The target is the NfeD-like C-terminal domain-containing protein from Cyanophyceae.

Target sequence: MSYSNCQGKAVVEREIRPEQKGRVRFRGSWWPARCDEEIIICSGEIVEVVGRCNITLVVQPLGKQQAQEP

Starting antibody Fv, with heavy (HC) and light (LC) chains each numbered sequentially: VH: QVQLVQSGAEVKKPGSSVKVSCKASGGTFSNDIISWVRQAPGQGLEWMGGIYAGDGRTNYAQKFQGRVTITADESTSTAYMELSSLRSEDTAVYYCARSEYKDDYDNDYYITGLDIWGQGTTVTVSS VL: QSALTQPASVSASPGQSITISCTGTSSDIGDNMIVSWYQQHPGKAPKLLIFDVTNRPSGVSHRFSGSKSGNTASLTISGLQAEDEADYYCSSFLGPDNYVFGTGTKVTVL

Folding the sequences together gives this model.
């Protein structure tokens, strides 16, 4: 919950698994990345960056931002 | 403890290339992300590019894209920076510097900066 | 790829405190800005003083502190000493293999 504010889309370059960091490309650089959900996110998928802990980005699948329309 | 030792000074003519080496010791080279940073006389620091020694992935500052090539040789724990088509404006001290990335799930304490620097390599470009 | 803006020089007497500003655009400093600070004495390689805006590496004096507000990061040197006379650079961490440096500030101890 207390992640640094970091937003935007990233592309998975190395698969992200529960309890196993992957890698994404975000804003012109690679970053280690994890997802705090019990899911697998495959290489090539587009994810939403929702936070950062040290240099590790916290990401989630794109379908997580629904029902929050103005 | 971790040290970066660079190759010696070079004098080059315009239009030629220079290749500077940066040998790491005292750590695990495959964990190192090596950056190259230059400093012209009386000027500030300028980031040129970097390489993750663990997989060889590179990134270059737009200004140097197409002229700089950064490589790493894990067997010798050495990174290299080659700058081509040299001009007098490329006269500078060239530093290698590193940050460490450990591929560990609980990696909340990585230093987000260049914590170890080489001694610098003076490259002089003159006709 | 624009440099972060710093004042060209700052001076003060021994024992005083100084603050060096580092200003970028919102894409450079913004809400997720990750800033480091470096000290460079003449003829020497830079030395990391501060990373991730406020953190000191082991061995760096508590007289050095960092902060951020808006698009500006700041380095404060308290209890200024003669050996603090050096050039100081901020840098924005844009990813593990992507940095940009500030324009540099010469600190003079009077």
């Amino acid at each position: 919950m207390s992640y640094s504010n970091c937003q935007g889309k990233a592309v998975v370059e190395r698969e992200i698994r529960p309890e196993q960091k992957g890698r994404v490309r975000f804003r012109g650089s690679w970053w280690p990345a994890r997802c705090d959900e019990e899911i697998i996110i495959c290489s090539g998928e587009i994810v939403e960056v929702v936070g950062r802990c040290n240099i590790t980005l916290v990401v989630q699948p794109l379908g997580k931002q629904q029902a929050q329309e103005p | 403890q971790v040290q970066l030792v660079q190759s010696g000074a070079e004098v080059k003519k315009p239009g030629s290339s220079v290749k500077v080496s940066c040998k790491a010791s005292g750590g695990t080279f495959s964990n190192d992300i090596i950056s190259w940073v230059r400093q012209a006389p009386g000027q500030g620091l300028e980031w040129m590019g970097g390489i993750y020694a663990g997989d060889g992935r590179t990134n270059y500052a737009q200004k140097f894209q197409g002229r700089v090539t950064i490589t790493a040789d894990e067997s010798t724990s050495t990174a290299y920076m080659e700058l081509s088509s040299l001009r007098s404006e490329d006269t500078a001290v060239y530093y290698c510097a590193r940050s460490e990335y450990k591929d560990d799930y609980d990696n909340d304490y990585y230093i987000t900066g260049l914590d170890i620097w080489g001694q610098g390599t003076t490259v002089t470009v003159s006709s | 790829q624009s440099a972060l803006t710093q004042p060209a020089s700052v001076s003060a007497s021994p024992g005083q405190s100084i603050t060096i500003s580092c200003t970028g655009t919102s894409s450079d400093i913004g809400d997720n800005m990750i800033v480091s600070w470096y000290q460079q004495h003449p003829g020497k390689a830079p030395k990391l003083l501060i990373f991730d805006v406020t953190n000191r590496p082991s061995g760096v004096s508590h007289r050095f502190s960092g902060s951020k507000s808006g698009n500006t990061a700041s380095l404060t040197i308290s209890g200024l000493q003669a050996e603090d006379e050096a050039d100081y650079y901020c840098s924005s961490f844009l990813g593990p293999d992507n940095y940009v440096f500030g324009t540099g500030t010469k600190v003079t101890v009077l």

All structures and changes in binding described here are predicted, not measured.

## Round 1: HC K102->R

HC K102, in CDR-H3, makes no steady contact with the target. With arginine there, the design scores about level with the starting Fv, which remains the parent. The arginine finds no partner either, so the swap probably goes unnoticed at the interface.

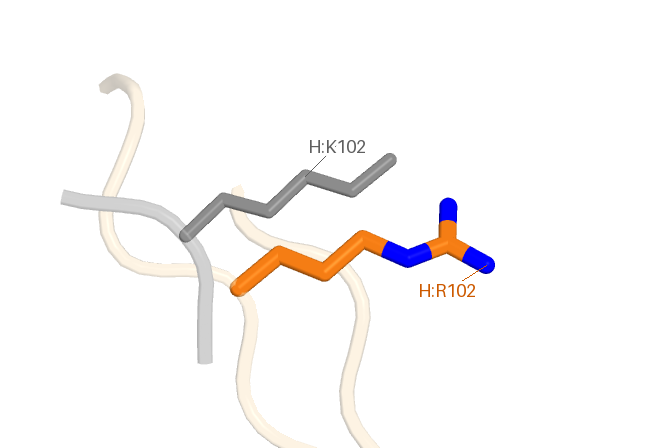
HC K102->R, with the old side chain gray and the new one orange; target residues, blue in these close-ups, are too distant to appear. Dashes in these pictures mark polar contacts in a single prediction; the text counts only contacts that most of the models share.

## Round 2: LC D97->L

LC D97, in CDR-L3, hydrogen-bonds to target S29. The leucine variant is predicted to bind worse and is dropped. It cannot be placed reliably on the target, so its contacts are unknown. A leucine side chain cannot form hydrogen bonds, which suggests that this position prefers a polar group.

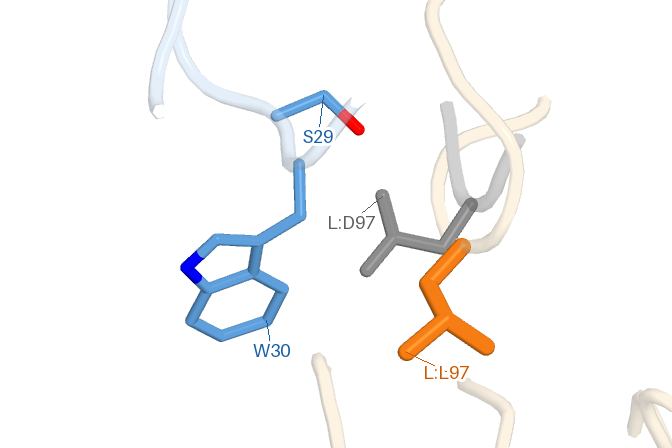
LC D97->L beside target S29 and W30.

## Round 3: HC Y110->D

HC Y110, in CDR-H3, rests against target I55. Aspartate outperforms tyrosine in silico, and this variant becomes the parent.

The smaller residue still packs against I55. Elsewhere, LC N32 gains a hydrogen bond to the backbone of target Q7, HC R57 is no longer near the like charge of target R23, and HC N59 loses its bond to the backbone of target G28. The aromatic ring appears dispensable. An acid may suit this arginine-rich target surface, although HC D110 forms no salt bridge here.

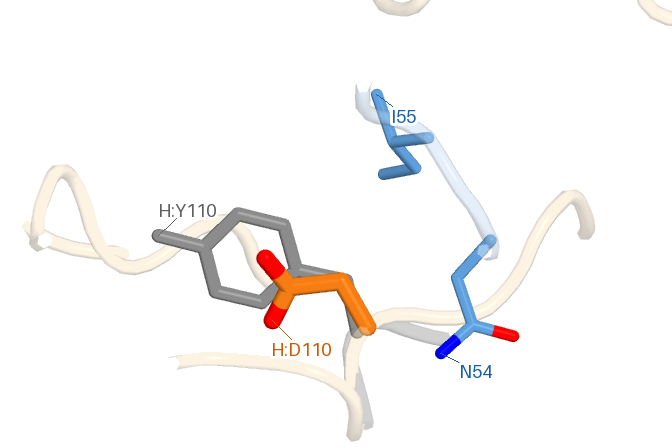
HC Y110->D with target N54 and I55.

## Round 4: HC D103->P

In the parent, HC D103 of CDR-H3 forms salt bridges with target R14 and R23. The modelled interface deteriorates with proline, and the edit is not kept. Proline only grazes target K21, and the bond from LC N32 to target Q7 disappears. Removing the acid that pairs with the arginines is the likely cost, though proline may also constrain the loop.

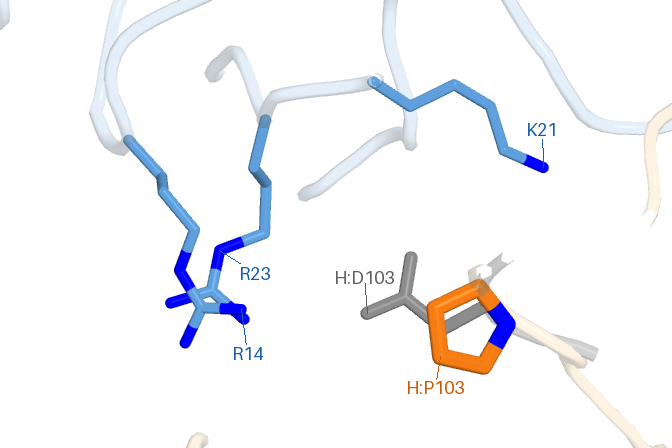
HC D103->P among target R14, K21 and R23.

## Round 5: HC D104->Q/HC D110->E

Both positions lie in CDR-H3, where the HC D104 backbone hydrogen-bonds to target K21 and HC D110 sits against target I55. The pair scores below the parent and is set aside.

Glutamine retains the backbone bond. Glutamate gives up the I55 packing and only brushes target N54, while LC N32 loses its bond to target Q7. The longer acid may fit poorly at HC 110, but the effects of the two edits cannot be separated.

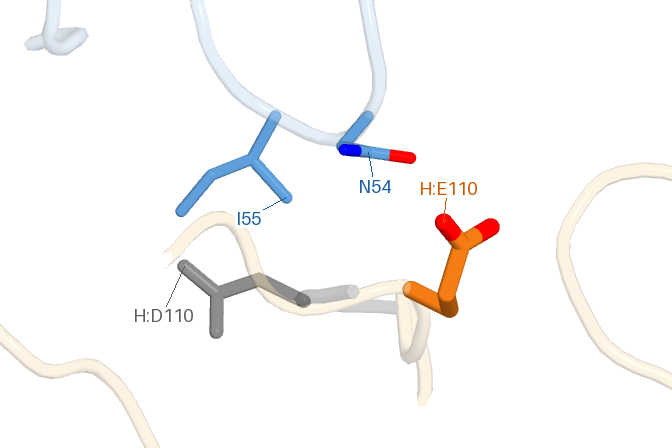
HC D110->E near target N54 and I55.

## Round 6: HC D108->N

HC D108, in CDR-H3, uses its backbone to hydrogen-bond to target N54. Predicted binding is essentially unchanged with asparagine, and the parent stays. The bond survives, as is reasonable for a main-chain contact, and the negative charge seems to matter little in this setting.

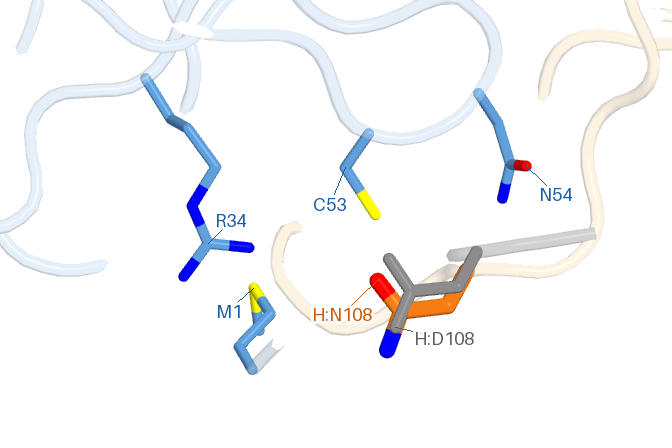
HC D108->N with target M1, R34, C53 and N54.

## Round 7: LC D52->L/LC P96->R

LC D52, in CDR-L2, forms a salt bridge with target R52. LC P96, in CDR-L3, nestles against target W30, W31 and I55. The double variant is expected to be a much weaker binder and is discarded.

No dependable bound structure emerges. Leucine cannot replace the salt bridge, and arginine brings a long, charged side chain to a hydrophobic patch. Either or both could account for the drop.

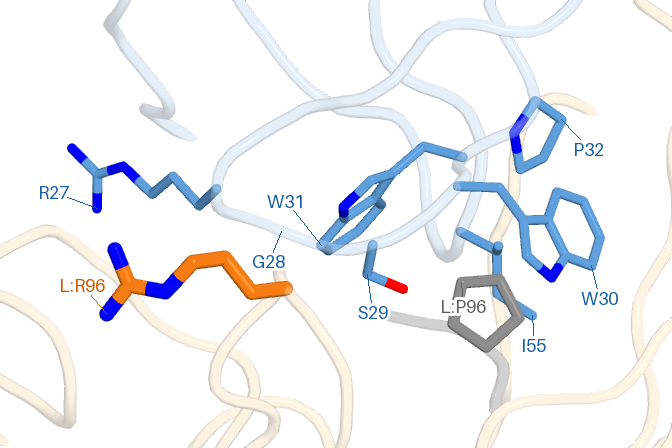
LC P96->R laid onto the parent's pose, with target residues including W30, W31 and I55.

## Round 8: HC D104->Y

HC D104 contacts the target through its backbone hydrogen bond to K21. Tyrosine underperforms by a wide margin in silico, so the parent keeps aspartate.

The tyrosine hardly reaches target K21, which instead pairs with HC D110 and the backbone of HC K102. The salt bridge from HC D103 to target R23 is lost, as are the hydrogen bonds from LC N32 to target Q7 and from LC D97 to target W30. This ring may reposition CDR-H3 enough to disturb contacts in both chains.

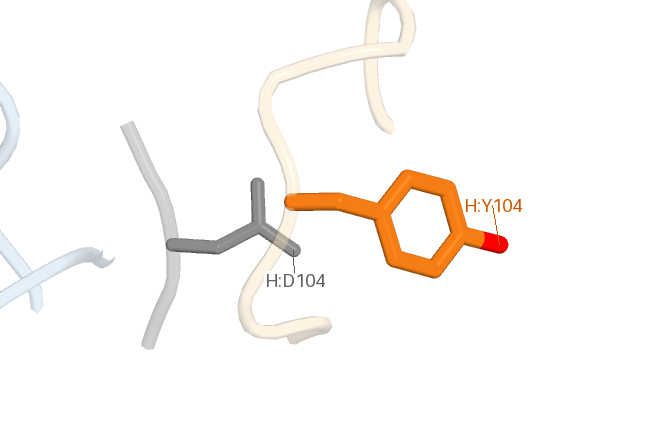
HC D104->Y with the parent laid onto the variant's pose and no target residue near enough to draw.

## Round 9: LC G95->D

LC G95, in CDR-L3, lightly contacts target S29, W30 and W31. The aspartate variant scores far below the parent and is not carried forward.

Aspartate lies against target Y3 and W31, and the antibody shifts on the target. New contacts form, including a salt bridge from HC D55 to target R14, but the backbone bonds from HC D104 to target K21 and from HC D108 to target N54 break. Glycine probably allows a close approach or a loop shape that a side chain prevents.

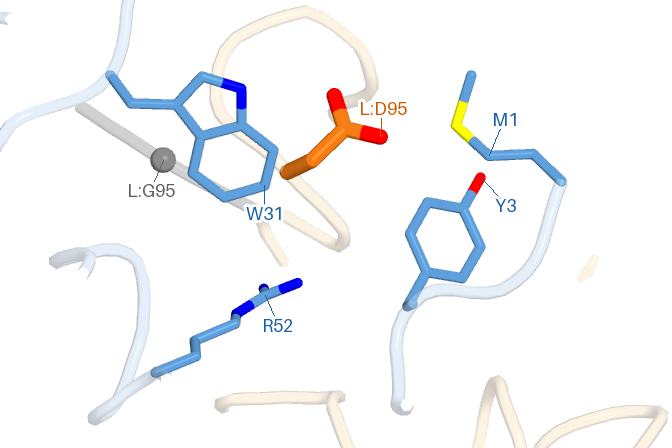
LC G95->D with target M1, Y3, W31 and R52, the parent laid onto the variant's pose.

## Round 10: HC R57->M/HC D110->S

HC R57, in CDR-H2, forms a salt bridge with target E13 and lies on target W30, close to the like charge of target R25. HC D110 touches target I55. Together the edits are predicted to bind worse than the parent, and neither is kept.

Methionine packs against target R23 and W30, and serine maintains the I55 contact. The E13 bridge is gone, however, and HC D103 trades target R14 and R23 for K21, while HC D55 picks up R14. The altered charge pairing may outweigh any relief from repulsion, though neither edit is tested alone.

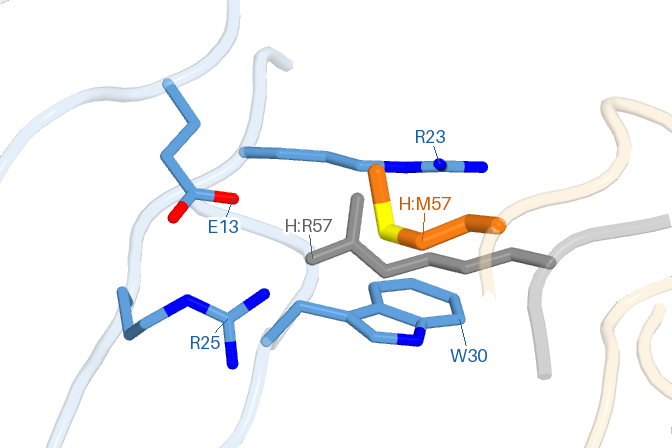
HC R57->M with target E13, R23, R25 and W30.

## Round 11: LC P96->N

The ring of LC P96 sits against target W30, W31 and I55. With asparagine, the modelled interface deteriorates sharply, and the parent is retained. The variant's placement is too uncertain to assign contacts. Proline probably supplies both a compact nonpolar surface for the tryptophans and a rigid turn in CDR-L3, and asparagine offers neither.

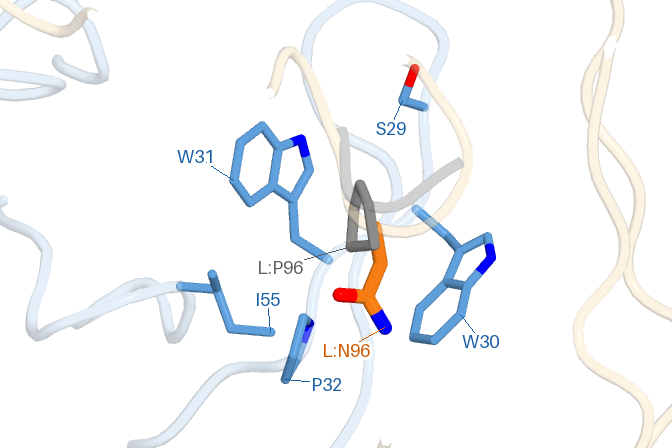
LC P96->N beside target S29, W30, W31, P32 and I55.

## Round 12: HC R57->E/LC I34->L

HC R57 pairs with target E13 while lying on W30 and near R25. LC I34, in CDR-L1, packs against target W31 and R52. The combination is expected to be a weaker binder and is dropped.

Glutamate keeps the W30 contact and bridges to R25, but now faces the like charge of E13. Leucine holds R52 and loses W31. HC D103 also loses its bridges to target R14 and R23, with HC D55 taking up R14. Reversing the charge seems to exchange one repulsion for another, and the reduced LC packing may contribute too.

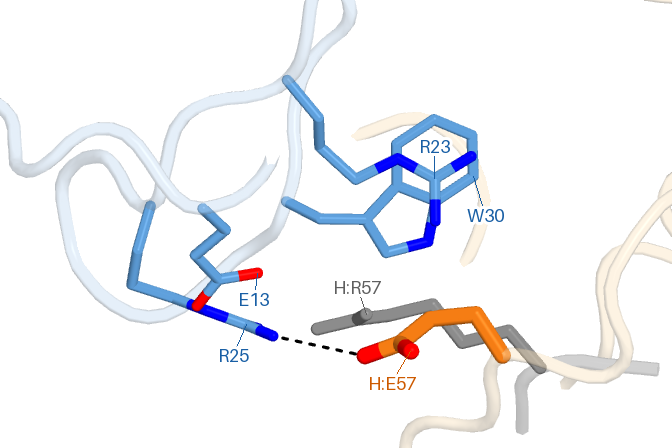
HC R57->E among target E13, R23, R25 and W30.

## Round 13: HC D108->Q

HC D108 holds target N54 through a main-chain hydrogen bond. Glutamine performs on a par with aspartate in silico, leaving the parent in place. The bond persists, while HC D103 loses its bridge to target R23 and LC D97 gains packing against target W30. As with asparagine, the backbone appears to count for more than the side chain.

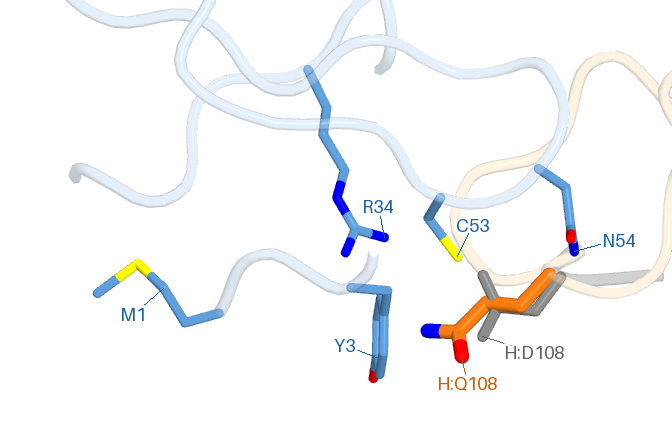
HC D108->Q with target residues including R34, C53 and N54.

## Round 14: HC D108->Q/LC G95->R

HC D108 makes its backbone bond to target N54, and LC G95 skims target S29, W30 and W31. This variant is predicted to bind far worse and is rejected. It has no trustworthy pose to inspect. Since HC D108->Q alone is neutral, the arginine is the likely cause, perhaps because it lacks room beside the tryptophans.

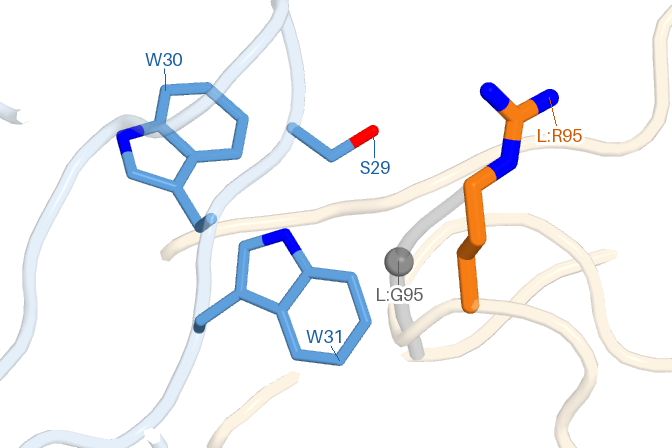
LC G95->R next to target S29, W30 and W31.

## Round 15: HC D108->Q/LC G95->W

The same edit at the HC contact with target N54 now accompanies tryptophan in place of the LC glycine bordering target S29, W30 and W31. The result scores far below the parent, which stands.

The bound arrangement is again unresolved. Acidic, basic and aromatic replacements at LC 95 all fare badly, which points to a need for glycine's small size or backbone freedom.

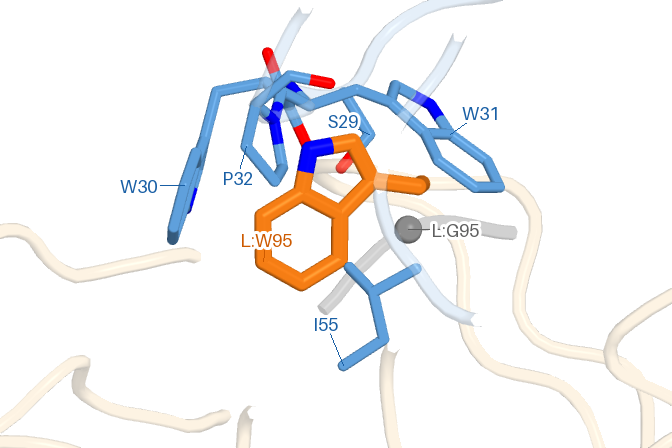
LC G95->W laid onto the parent's pose, with target S29, W30, W31, P32 and I55.

## Round 16: HC D55->T

HC D55, in CDR-H2, forms a salt bridge with target R23. The threonine variant is expected to be a much weaker binder and is not adopted.

Threonine makes only glancing contact with R23. New hydrogen bonds join HC Y52 to the backbone of target W30 and LC N98 to target S29, while HC Y105 leaves target Q20 and LC N32 loses target Q7. The added bonds apparently cannot make up for the missing charge pair.

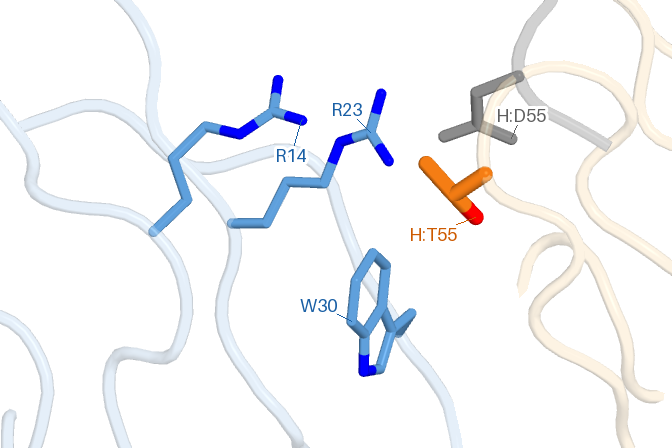
HC D55->T with target R14, R23 and W30.

## Round 17: HC T112->P

HC T112, in CDR-H3, is only in marginal contact with target R52, N54 and I55. The modelled interface improves with proline, and the variant becomes the parent.

Proline packs against N54 and I55. Backbone hydrogen bonds also appear from HC N107 to target K21, from HC D110 to the main chain of target I55, and from LC L94 to target S29, although HC D103 loses its bridge to target R23. The ring plausibly steadies the loop in a shape that fits. Unlike the proline tried at HC 103, it replaces a side chain that contributes little contact.

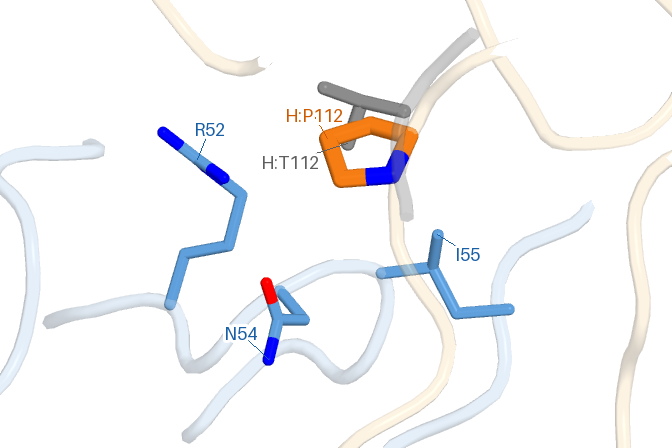
HC T112->P beside target R52, N54 and I55.

## Round 18: HC D104->R/LC D97->T

In this parent, the HC D104 backbone bonds to target K21, and LC D97 hydrogen-bonds to target W30. The pair outperforms the parent in silico, and both edits are kept.

Both new residues preserve those bonds. HC D103 regains its salt bridge with target R23 and HC D108 gains one with target K21, while HC I33 and HC Y101 stop packing against target W30. Threonine retains the hydrogen-bonding ability that leucine lacks, and replacing one acid in a very acidic loop may help its neighbours reach their partners. Neither edit can be credited alone.

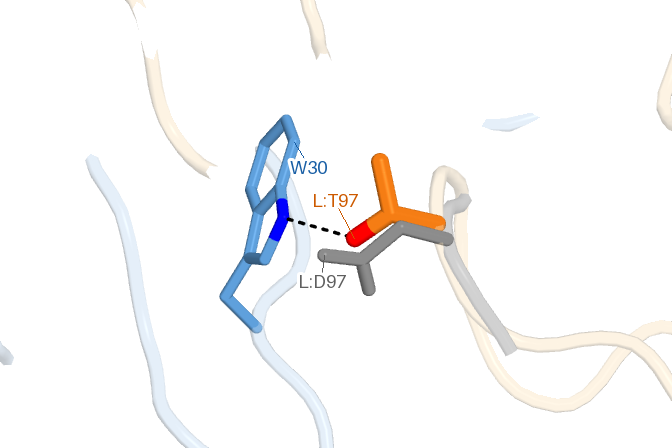
LC D97->T with target W30.

## The best design and what the target favors

The best design carries HC D104->R/HC Y110->D/HC T112->P/LC D97->T and is predicted to bind far better than the starting Fv.

Its sequence: VH: QVQLVQSGAEVKKPGSSVKVSCKASGGTFSNDIISWVRQAPGQGLEWMGGIYAGDGRTNYAQKFQGRVTITADESTSTAYMELSSLRSEDTAVYYCARSEYKDRYDNDYDIPGLDIWGQGTTVTVSS VL: QSALTQPASVSASPGQSITISCTGTSSDIGDNMIVSWYQQHPGKAPKLLIFDVTNRPSGVSHRFSGSKSGNTASLTISGLQAEDEADYYCSSFLGPTNYVFGTGTKVTVL

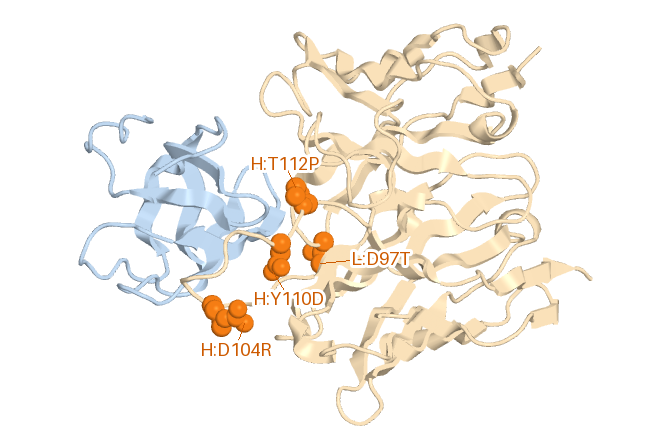
The final complex, with the target pale blue, the antibody pale orange and side chains that differ from the start as orange spheres.

The predictions favor close nonpolar packing on target W30, W31, P32 and I55, supplied by HC Y52, HC Y101, LC F93 and LC P96. CDR-L3 appears especially sensitive, preferring glycine at LC 95, proline at LC 96 and a small hydrogen-bonding side chain at LC 97.

Around that patch, they favor acids facing the target's arginines: HC D55 against R23, and HC D103 against R14 and R23. The pairs of LC D52 with target R52 and HC R57 with target E13 also look worth keeping, though that evidence comes only from double edits.

In CDR-H3, the modelled preference is for backbone bonds to target K21 and N54, with aspartate at HC 110 and proline at HC 112. HC 108 tolerates asparagine or glutamine in the earlier parent, but its aspartate bridges to target K21 and R34 in the best design and may be less replaceable there. HC 104 accepts arginine, at least alongside LC T97.

The predictions argue against adding a side chain at LC 95, putting polar or charged residues at LC 96, using leucine at LC 97 or tyrosine at HC 104, and removing the acids at HC 55 and HC 103.